# A nanobody against UPF0235 protein DFP90_10810

The target is UPF0235 protein DFP90_10810, from Alphaproteobacteria.

Target sequence: MPVKPVCDGIHLFLRVTPKASANRLRSVELDGAGQARLKIQVTAPPEGGKANAAVIKLLSKALGIGKTSLRVVSGQTDRHKMLHIAGEPAEREKLIRDLLRENHV

Starting nanobody, numbered sequentially along the chain: QVKLEESGGGLVQAGGSLRLSCAASGSTSSIYAMGWFRQAPGKEREFVADITVNLGFTYYADSVKGRFTIYRDNYKNTVYLQMNSLKPEDTAVYYCNALVYGKLGPYWGQGTQVTVSS

Co-folded model of the target and the binder:
């Protein structure tokens, strides 16, 4: 699972591809260190935090939660990112589990 | 390329027990989680329980906590759902699912009927 509960929310582990053809959730992959990551592609370039903002917007829509609940806490300039999603940890973890079990086209 | 086959459903009286099984075949080495959903007639499919393959972490819907136990046989790529203290409200088709690396979204089984009579 690319998610970990923390005291005031969850951490979500990502691999982000900027400058892609579309904004999409792609897959769950295992990285070289054994960490599961949700692969996301965005059309925005990596510069000036634009890719990070696009990732937050995409996840805000997919999870049905406000953008202010999401922030990048690790990997600001790296493709391997960790997000903090504020809220009740079990509720936020359930949102991620539900997202991963949806039928994606 | 994962196939899931559920078994163990049937008719049981309220207060009784059943154990469901779900056997995975095909590209099973990429499975990172397995679980159970259920669907009663005219209702949306709802989450029941799941388990992670690597560390065995379990998660339950509030409606089944303390009555149902999910576990897996690390030897056979099989997940089980032990259902105790069954209620008529537990009547549904139970579906196994699996999450795999390299894919978004689950593989689903065909389902097994559980009917709990009063």
């Amino acid at each position: 699972m690319p998610v970990k509960p923390v005291c005031d929310g969850i951490h979500l582990f990502l691999r982000v591809t900027p400058k892609a053809s579309a904004n999409r959730l792609r897959s769950v992959e295992l990285d070289g260190a054994g960490q599961a990551r949700l692969k996301i592609q965005v059309t925005a370039p990596p510069e000036g935090g634009k890719a990070n903002a696009a990732v937050i917007k995409l996840l805000s829509k997919a999870l049905g939660i406000g953008k202010t609940s999401l922030r990048v806490v690790s990997g600001q300039t790296d493709r391997h990112k960790m997000l903090h999603i504020a809220g009740e940890p079990a509720e936020r973890e359930k949102l991620i589990r539900d997202l991963l079990r949806e039928n994606h086209v | 390329q994962v196939k899931l086959e559920e078994s163990g459903g049937g008719l049981v009286q309220a207060g009784g027990s059943l154990r469901l099984s779900c056997a995975a075949s095909g590209s099973t080495s990429s499975i990172y989680a397995m679980g159970w959903f259920r669907q009663a007639p005219g209702k949306e499919r709802e989450f029941v329980a799941d388990i992670t393959v690597n560390l065995g972490f379990t998660y339950y819907a509030d409606s089944v906590k303390g009555r149902f136990t999910i576990y897996r046989d690390n030897y056979k790529n099989t997940v089980y759902l032990q259902m105790n203290s069954l209620k008529p409200e537990d009547t549904a088709v139970y579906y196994c699912n699996a999450l795999v690396y390299g894919k978004l979204g689950p593989y689903w089984g065909q389902g097994t009927q559980v009917t709990v009579s009063s």

None of these binders was made or tested, and all structures and binding effects are predictions.

## CDR2 and the end of CDR3

Round 1 examines N54D+P106D, and the predicted result is a loss in binding relative to the starting design. Binder position 54, in CDR2, has no lasting target contact before or after, while position 106, in CDR3, stays against target R101. Elsewhere, binder L104 gains contact with target L100, but binder D50 stops packing against target R101 and binder Y59 loses its hydrogen bond to target E93. An acid beside an arginine looks attractive, yet D106 forms no salt bridge. Neither edit is kept.

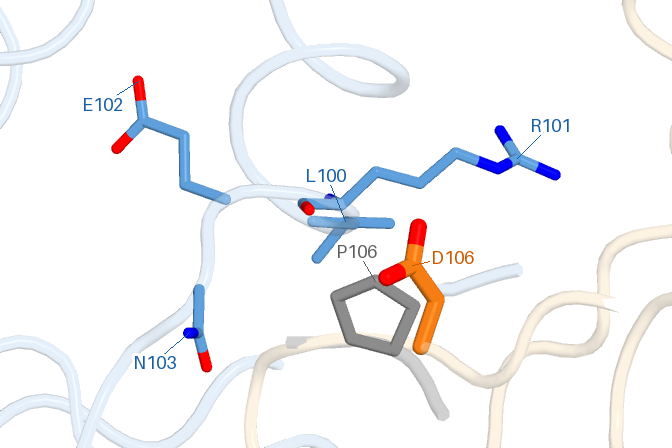
P106D near target L100, R101, E102 and N103, with the old side chain gray, the new one orange and target residues blue. The close-ups each come from a single predicted structure, whose polar contacts are dashed; a bond that most other predictions lack is treated as absent in the text.

With Y59W in place in round 2, the target is predicted to be engaged worse than by the starting design. The CDR2 tryptophan lies against target E93 and R97 as the tyrosine does, but gives up the hydrogen bond to E93, and binder L104 leaves target L25. In this pose the larger ring finds no new partner, which may explain the loss. Y59 stays.

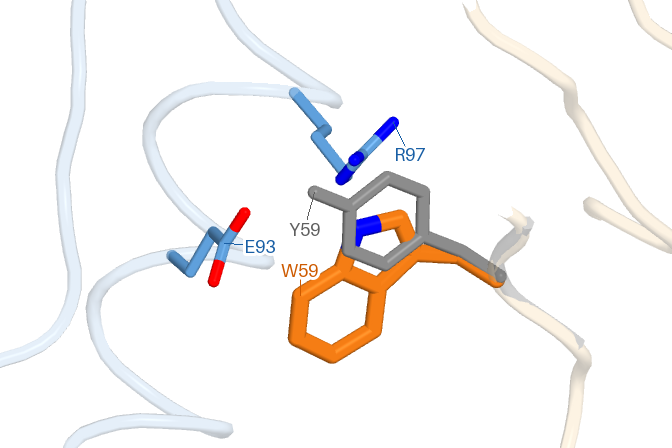
Y59W beside target E93 and R97.

With T52G in round 3, the binder is predicted to roughly match the starting design. This CDR2 position grazes target M1 as threonine and target R97 as glycine. Binder D50, Y59 and N97 gain packing on target R97, K94 and R101, respectively, while the Y59 hydrogen bond and the L104 contact with target L25 disappear. The threonine seems dispensable here, but the edit is not adopted.

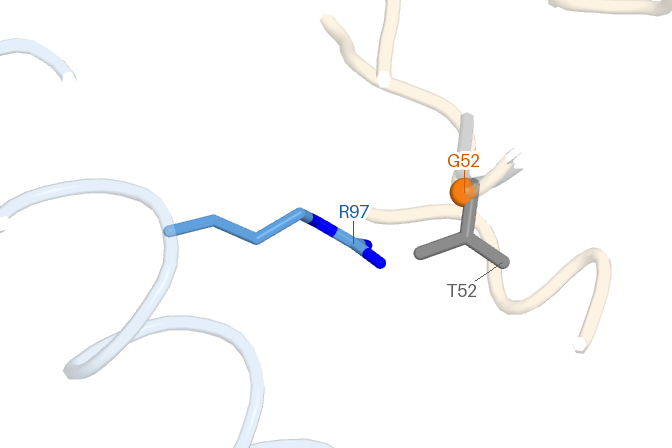
T52G near target R97, with the old binder superimposed on the new pose.

## CDR3 between the target's helix and strand

Round 4 examines L99R+G102W, and the prediction is a large loss relative to the starting design. Binder L99 normally rests on L100 and R101 of the target's helix, and binder G102 forms a backbone-to-backbone hydrogen bond with target V28, in a strand. The variant cannot be placed with confidence. Arginine would bring positive charge toward target R101, and tryptophan could crowd the backbone pairing, so either might be responsible. Both are discarded.

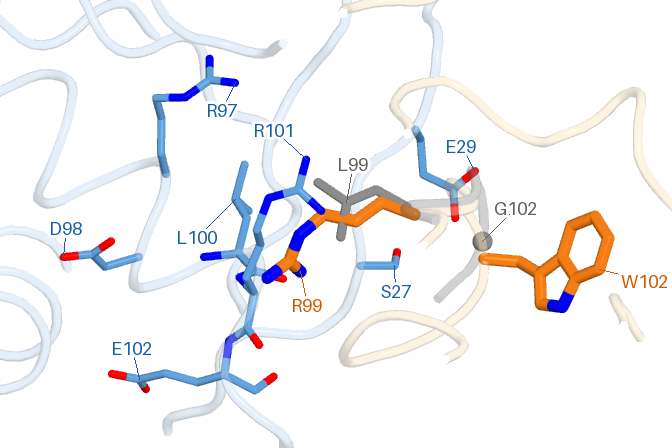
L99R+G102W laid onto the earlier design's pose, near target S27, E29, R97, L100 and R101.

With N97D in round 5, the target is predicted to be engaged better than by the starting design. Binder N97 hydrogen-bonds to target R101, whereas D97 packs against it and forms a salt bridge. Aspartate has nearly the shape of asparagine, so it probably adds charge attraction with little disturbance to the fit. This variant becomes the best design so far.

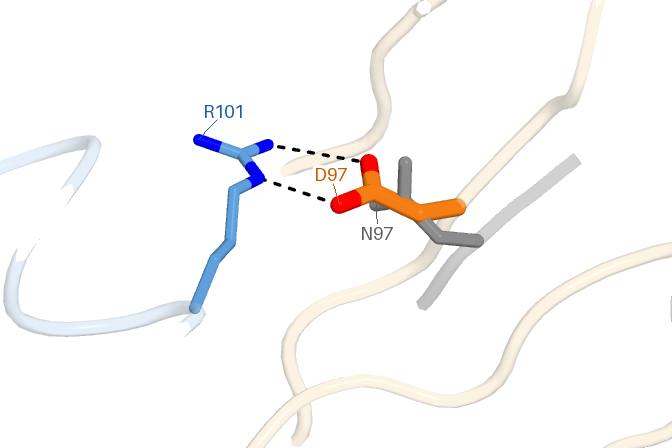
N97D beside target R101.

With L99F in round 6, the binder is predicted to fall far short of the best design so far. Phenylalanine touches the same target residues as leucine, L100 and R101. However, binder D50 and D97 both stop packing against R101, with D50 gaining packing on target R97. The bulkier ring may disturb the way these acids fit around the arginine, which suggests that hydrophobicity alone is not enough here. L99 is retained.

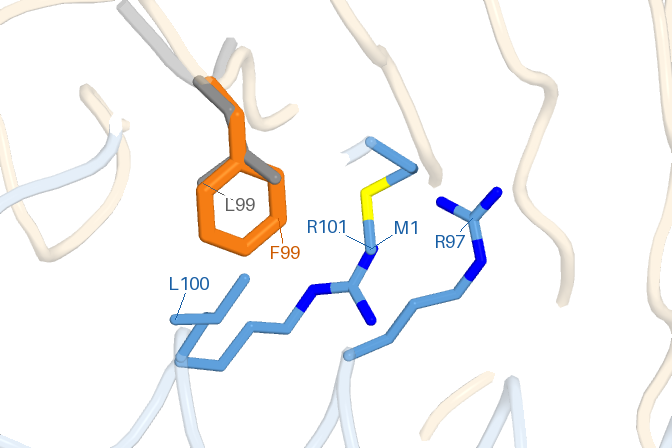
L99F among target M1, R97, L100 and R101.

Round 7 examines L104G, and predicted binding drops sharply relative to the best design so far. In that design, binder L104 lies against target R26 and H104. Glycine keeps no lasting contact, and binder D50 also loses its packing on target R101. Removing the leucine likely costs buried surface and loosens CDR3, so the edit is dropped.

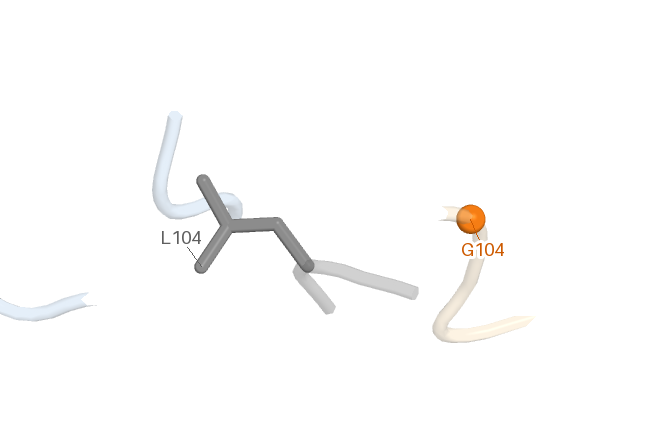
L104G, with the old binder superimposed on the new pose and no target residue close enough to be drawn.

With L99R+Y101E in round 8, the target is predicted to be engaged far worse than by the best design so far. Binder Y101 normally covers target V28, E29 and L30, but this variant yields no reliable pose. Both edits put charge where a side chain had packed against partly hydrophobic surface. Each also risks repulsion, the arginine from target R101 and the glutamate from target E29. Their effects cannot be separated, and neither is kept.

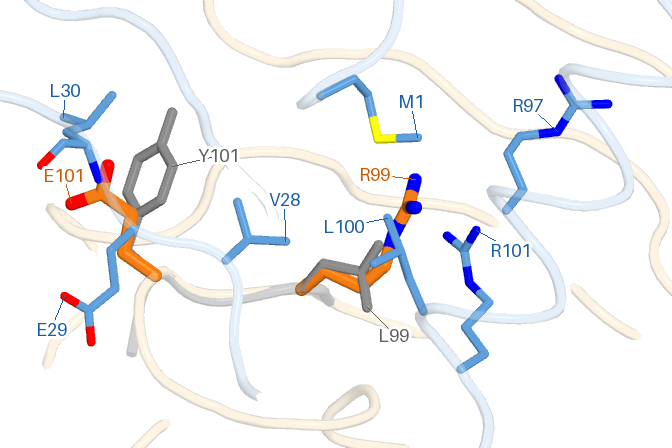
L99R+Y101E laid onto the earlier design's pose, near target V28, E29, L30, L100 and R101.

With G35L+Y101S in round 9, the binder is predicted to underperform the best design so far by a wide margin. Binder G35, in CDR1, only brushes target R101, and again no trustworthy pose emerges. Leucine may be too large for the space at 35, while serine is too small to cover the target strand as tyrosine does. Both edits are set aside.

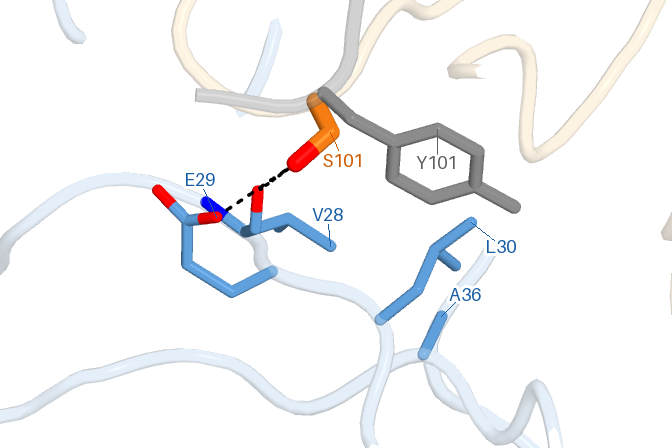
Y101S beside target V28, E29, L30 and A36.

## Charged positions in CDR2 and CDR3

Round 10 examines D50L, and the predicted result is a large loss relative to the best design so far. Binder D50, in CDR2, forms salt bridges with target R97 and R101. Leucine packs against both arginines but cannot balance their charge. The pose shifts, and packing is lost between binder D97 and target R101 and between binder L104 and target R26. The aspartate appears to anchor the interface, and it stays.

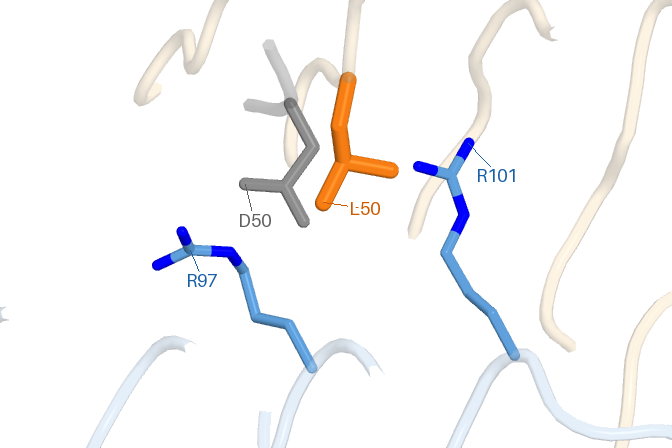
D50L beside target R97 and R101.

With D97N+K103R in round 11, the target is predicted to be engaged worse than by the best design so far. Back as asparagine, binder position 97 loses its salt bridge and hardly reaches target R101. Binder position 103 skims target S27 as lysine, and S27 and V28 as arginine. Given round 5, the reversal at 97 is the likelier cause. Neither edit is carried forward.

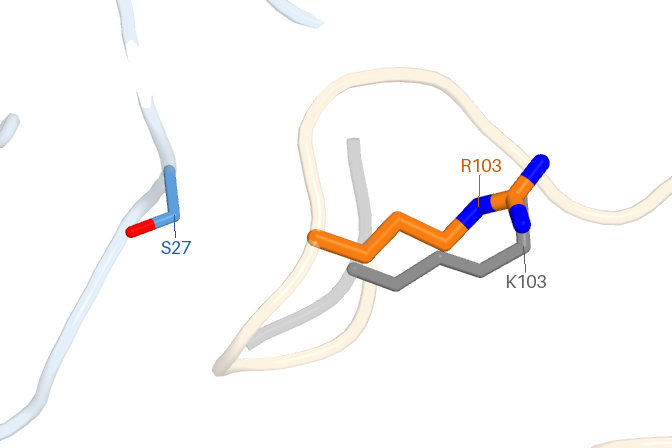
K103R near target S27.

With K103E in round 12, the binder is predicted to perform about as well as the best design so far. Either side chain only grazes target S27, which probably explains why reversing the charge matters little. Binder D50 gains packing on target R97, and binder Y59 trades its hydrogen bond to target E93 for one to the backbone of target A90. K103 remains.

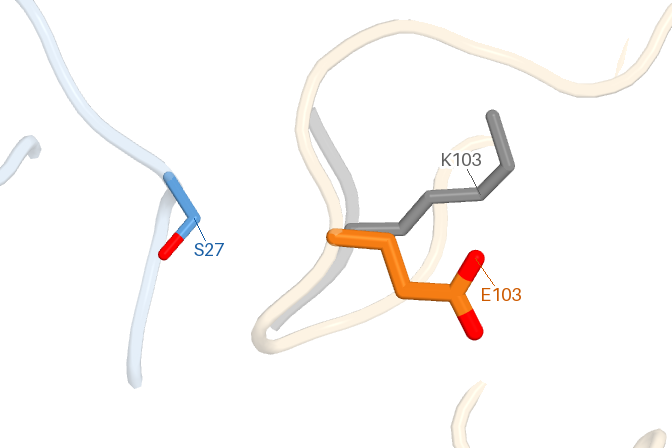
K103E near target S27.

## CDR2 along the helix and the target's N-terminus

Round 13 examines L55F+Y59W, and the predicted result is a gain over the best design so far. Binder position 55 has no lasting target contact with either side chain. W59 leaves the tyrosine's partners, target E93 and R97, and settles on target A90, E91 and K94, where its broad ring can cover the nonpolar parts of these side chains. Binder Y32, F47 and D50 gain packing on target L100, K94 and R97, respectively, while binder Y101 loses target E29.

The tryptophan thus sits differently than in round 2. Both F55 and D97 are new since then, so the gain may depend on the combination. Both edits are carried forward.

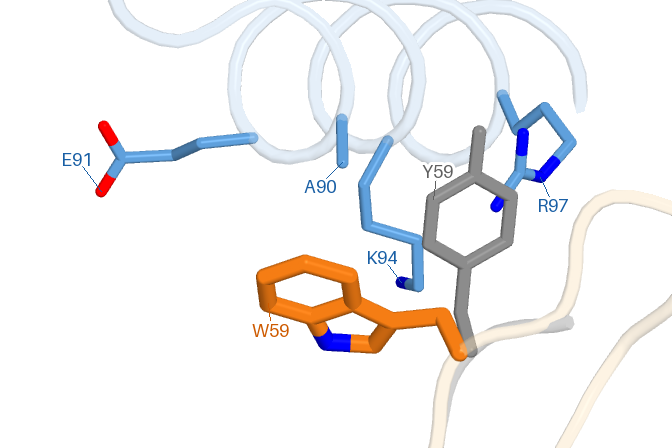
Y59W beside target A90, E91, K94 and R97, with the old binder superimposed on the new pose.

With F57L+Y101S in round 14, the target is predicted to be engaged far worse than by the best design so far. Binder F57 rests on target P5 and E93, but leucine holds neither. Binder Y101 spans target V28, L30 and A36, whereas serine keeps only L30, adding a hydrogen bond to its backbone. Contacts rearrange elsewhere too: binder A33 reaches target M1, for example, while binder Y32 and F47 lose target L100 and K94. The new contacts apparently cannot make up for the missing aromatic rings, and both edits are dropped.

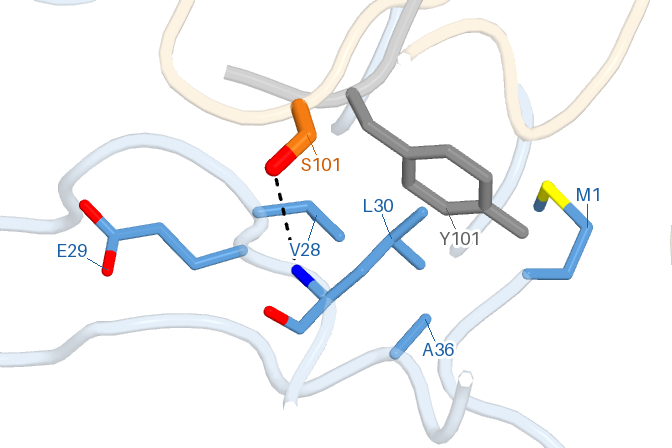
Y101S among target M1, V28, E29, L30 and A36.

With T52G+N54D in round 15, the binder is predicted to outperform the best design so far. Binder T52 by now packs on target M1 and R97, while glycine only brushes target E93 and R97. Binder D54 gains a hydrogen bond to the backbone of target M1, where asparagine had no steady partner, and binder F55 now lies on target K4 and P5. Glycine may let CDR2 settle against the target's N-terminus, although the pair does not reveal each edit's share. The gain comes despite binder D50 approaching the like-charged target D98. Both edits are kept.

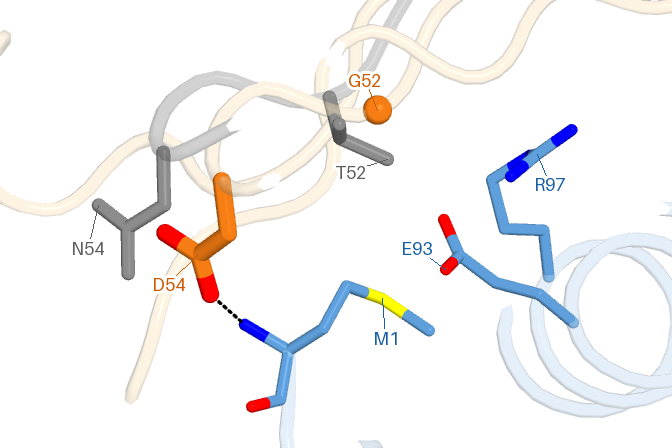
T52G+N54D near target M1, E93 and R97.

Round 16 examines T58W, and the prediction is a large loss relative to the best design so far. Threonine and tryptophan alike make only marginal contact with target R97, so the contacts do not explain the result. T58 is retained.

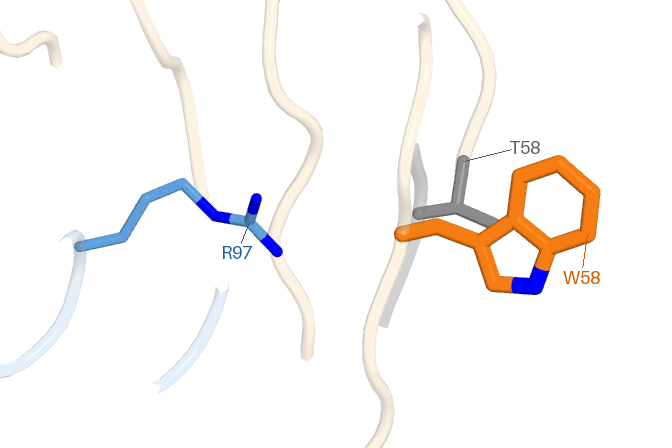
T58W near target R97.

With F57L+L99I in round 17, the target is predicted to be engaged much more poorly than by the best design so far. Binder F57 now covers target P5, P89, A90 and E93, and leucine reaches only P5 and E93. Isoleucine at binder position 99 keeps target L100 and R101 and adds R97. The smaller footprint at 57 fits round 14, but isoleucine's different branching could also contribute. Neither edit is kept.

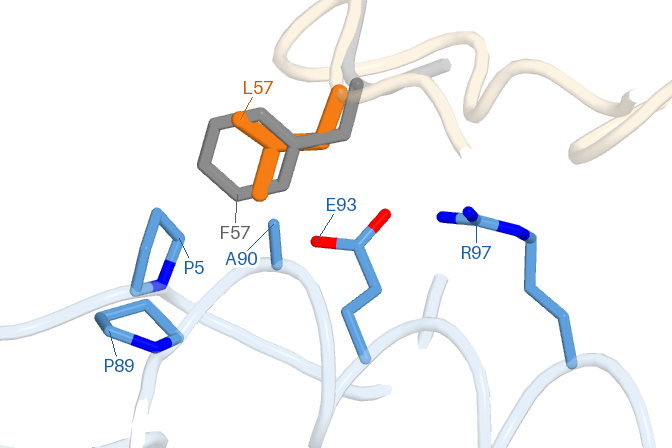
F57L among target P5, P89, A90, E93 and R97.

## The whole interface

The best design overall is that of round 15, carrying T52G+N54D+L55F+Y59W+N97D. It is predicted to bind far better than the starting nanobody, with a confidently modelled interface.

Final sequence: QVKLEESGGGLVQAGGSLRLSCAASGSTSSIYAMGWFRQAPGKEREFVADIGVDFGFTWYADSVKGRFTIYRDNYKNTVYLQMNSLKPEDTAVYYCDALVYGKLGPYWGQGTQVTVSS

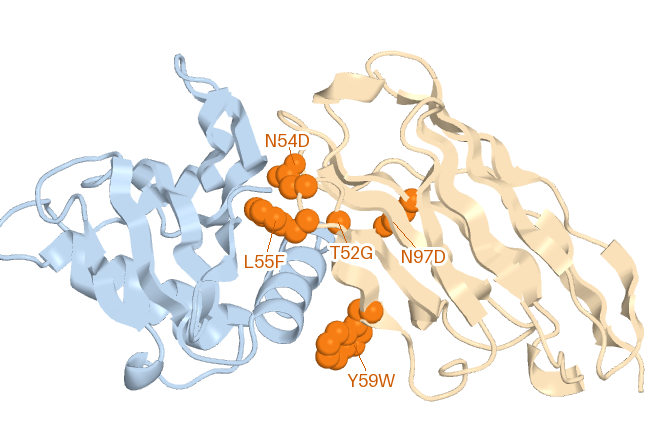
The final complex, with the target pale blue, the binder pale orange and side chains that differ from the start as orange spheres.

The predictions favor acids facing the arginines of the target's helix. Binder D50 pairs with target R97 and R101, and binder D97 also pairs with R101. Next to them, binder position 99 favors leucine against target L100 and R101, since phenylalanine fares poorly alone and arginine and isoleucine do so in pairs.

Along the target's strand, the favored CDR3 has an aromatic Y101 over target V28, L30 and A36, a small G102 pairing with the V28 backbone, and a hydrophobic L104 against target R26. In CDR2, the favored arrangement sets the rings of F55, F57 and W59 over target K4, P5 and the start of the helix, together with G52 and with D54 bonded to the target M1 backbone. The support for these CDR2 choices, and for Y101 and G102, comes from combined edits.

The predictions argue against neutralizing the binder's acids at 50 and 97, placing charge or extra bulk at 99, shrinking the side chains at 57, 101 or 104, and putting tryptophan at 58. Binder position 103, at the rim, appears to tolerate either charge.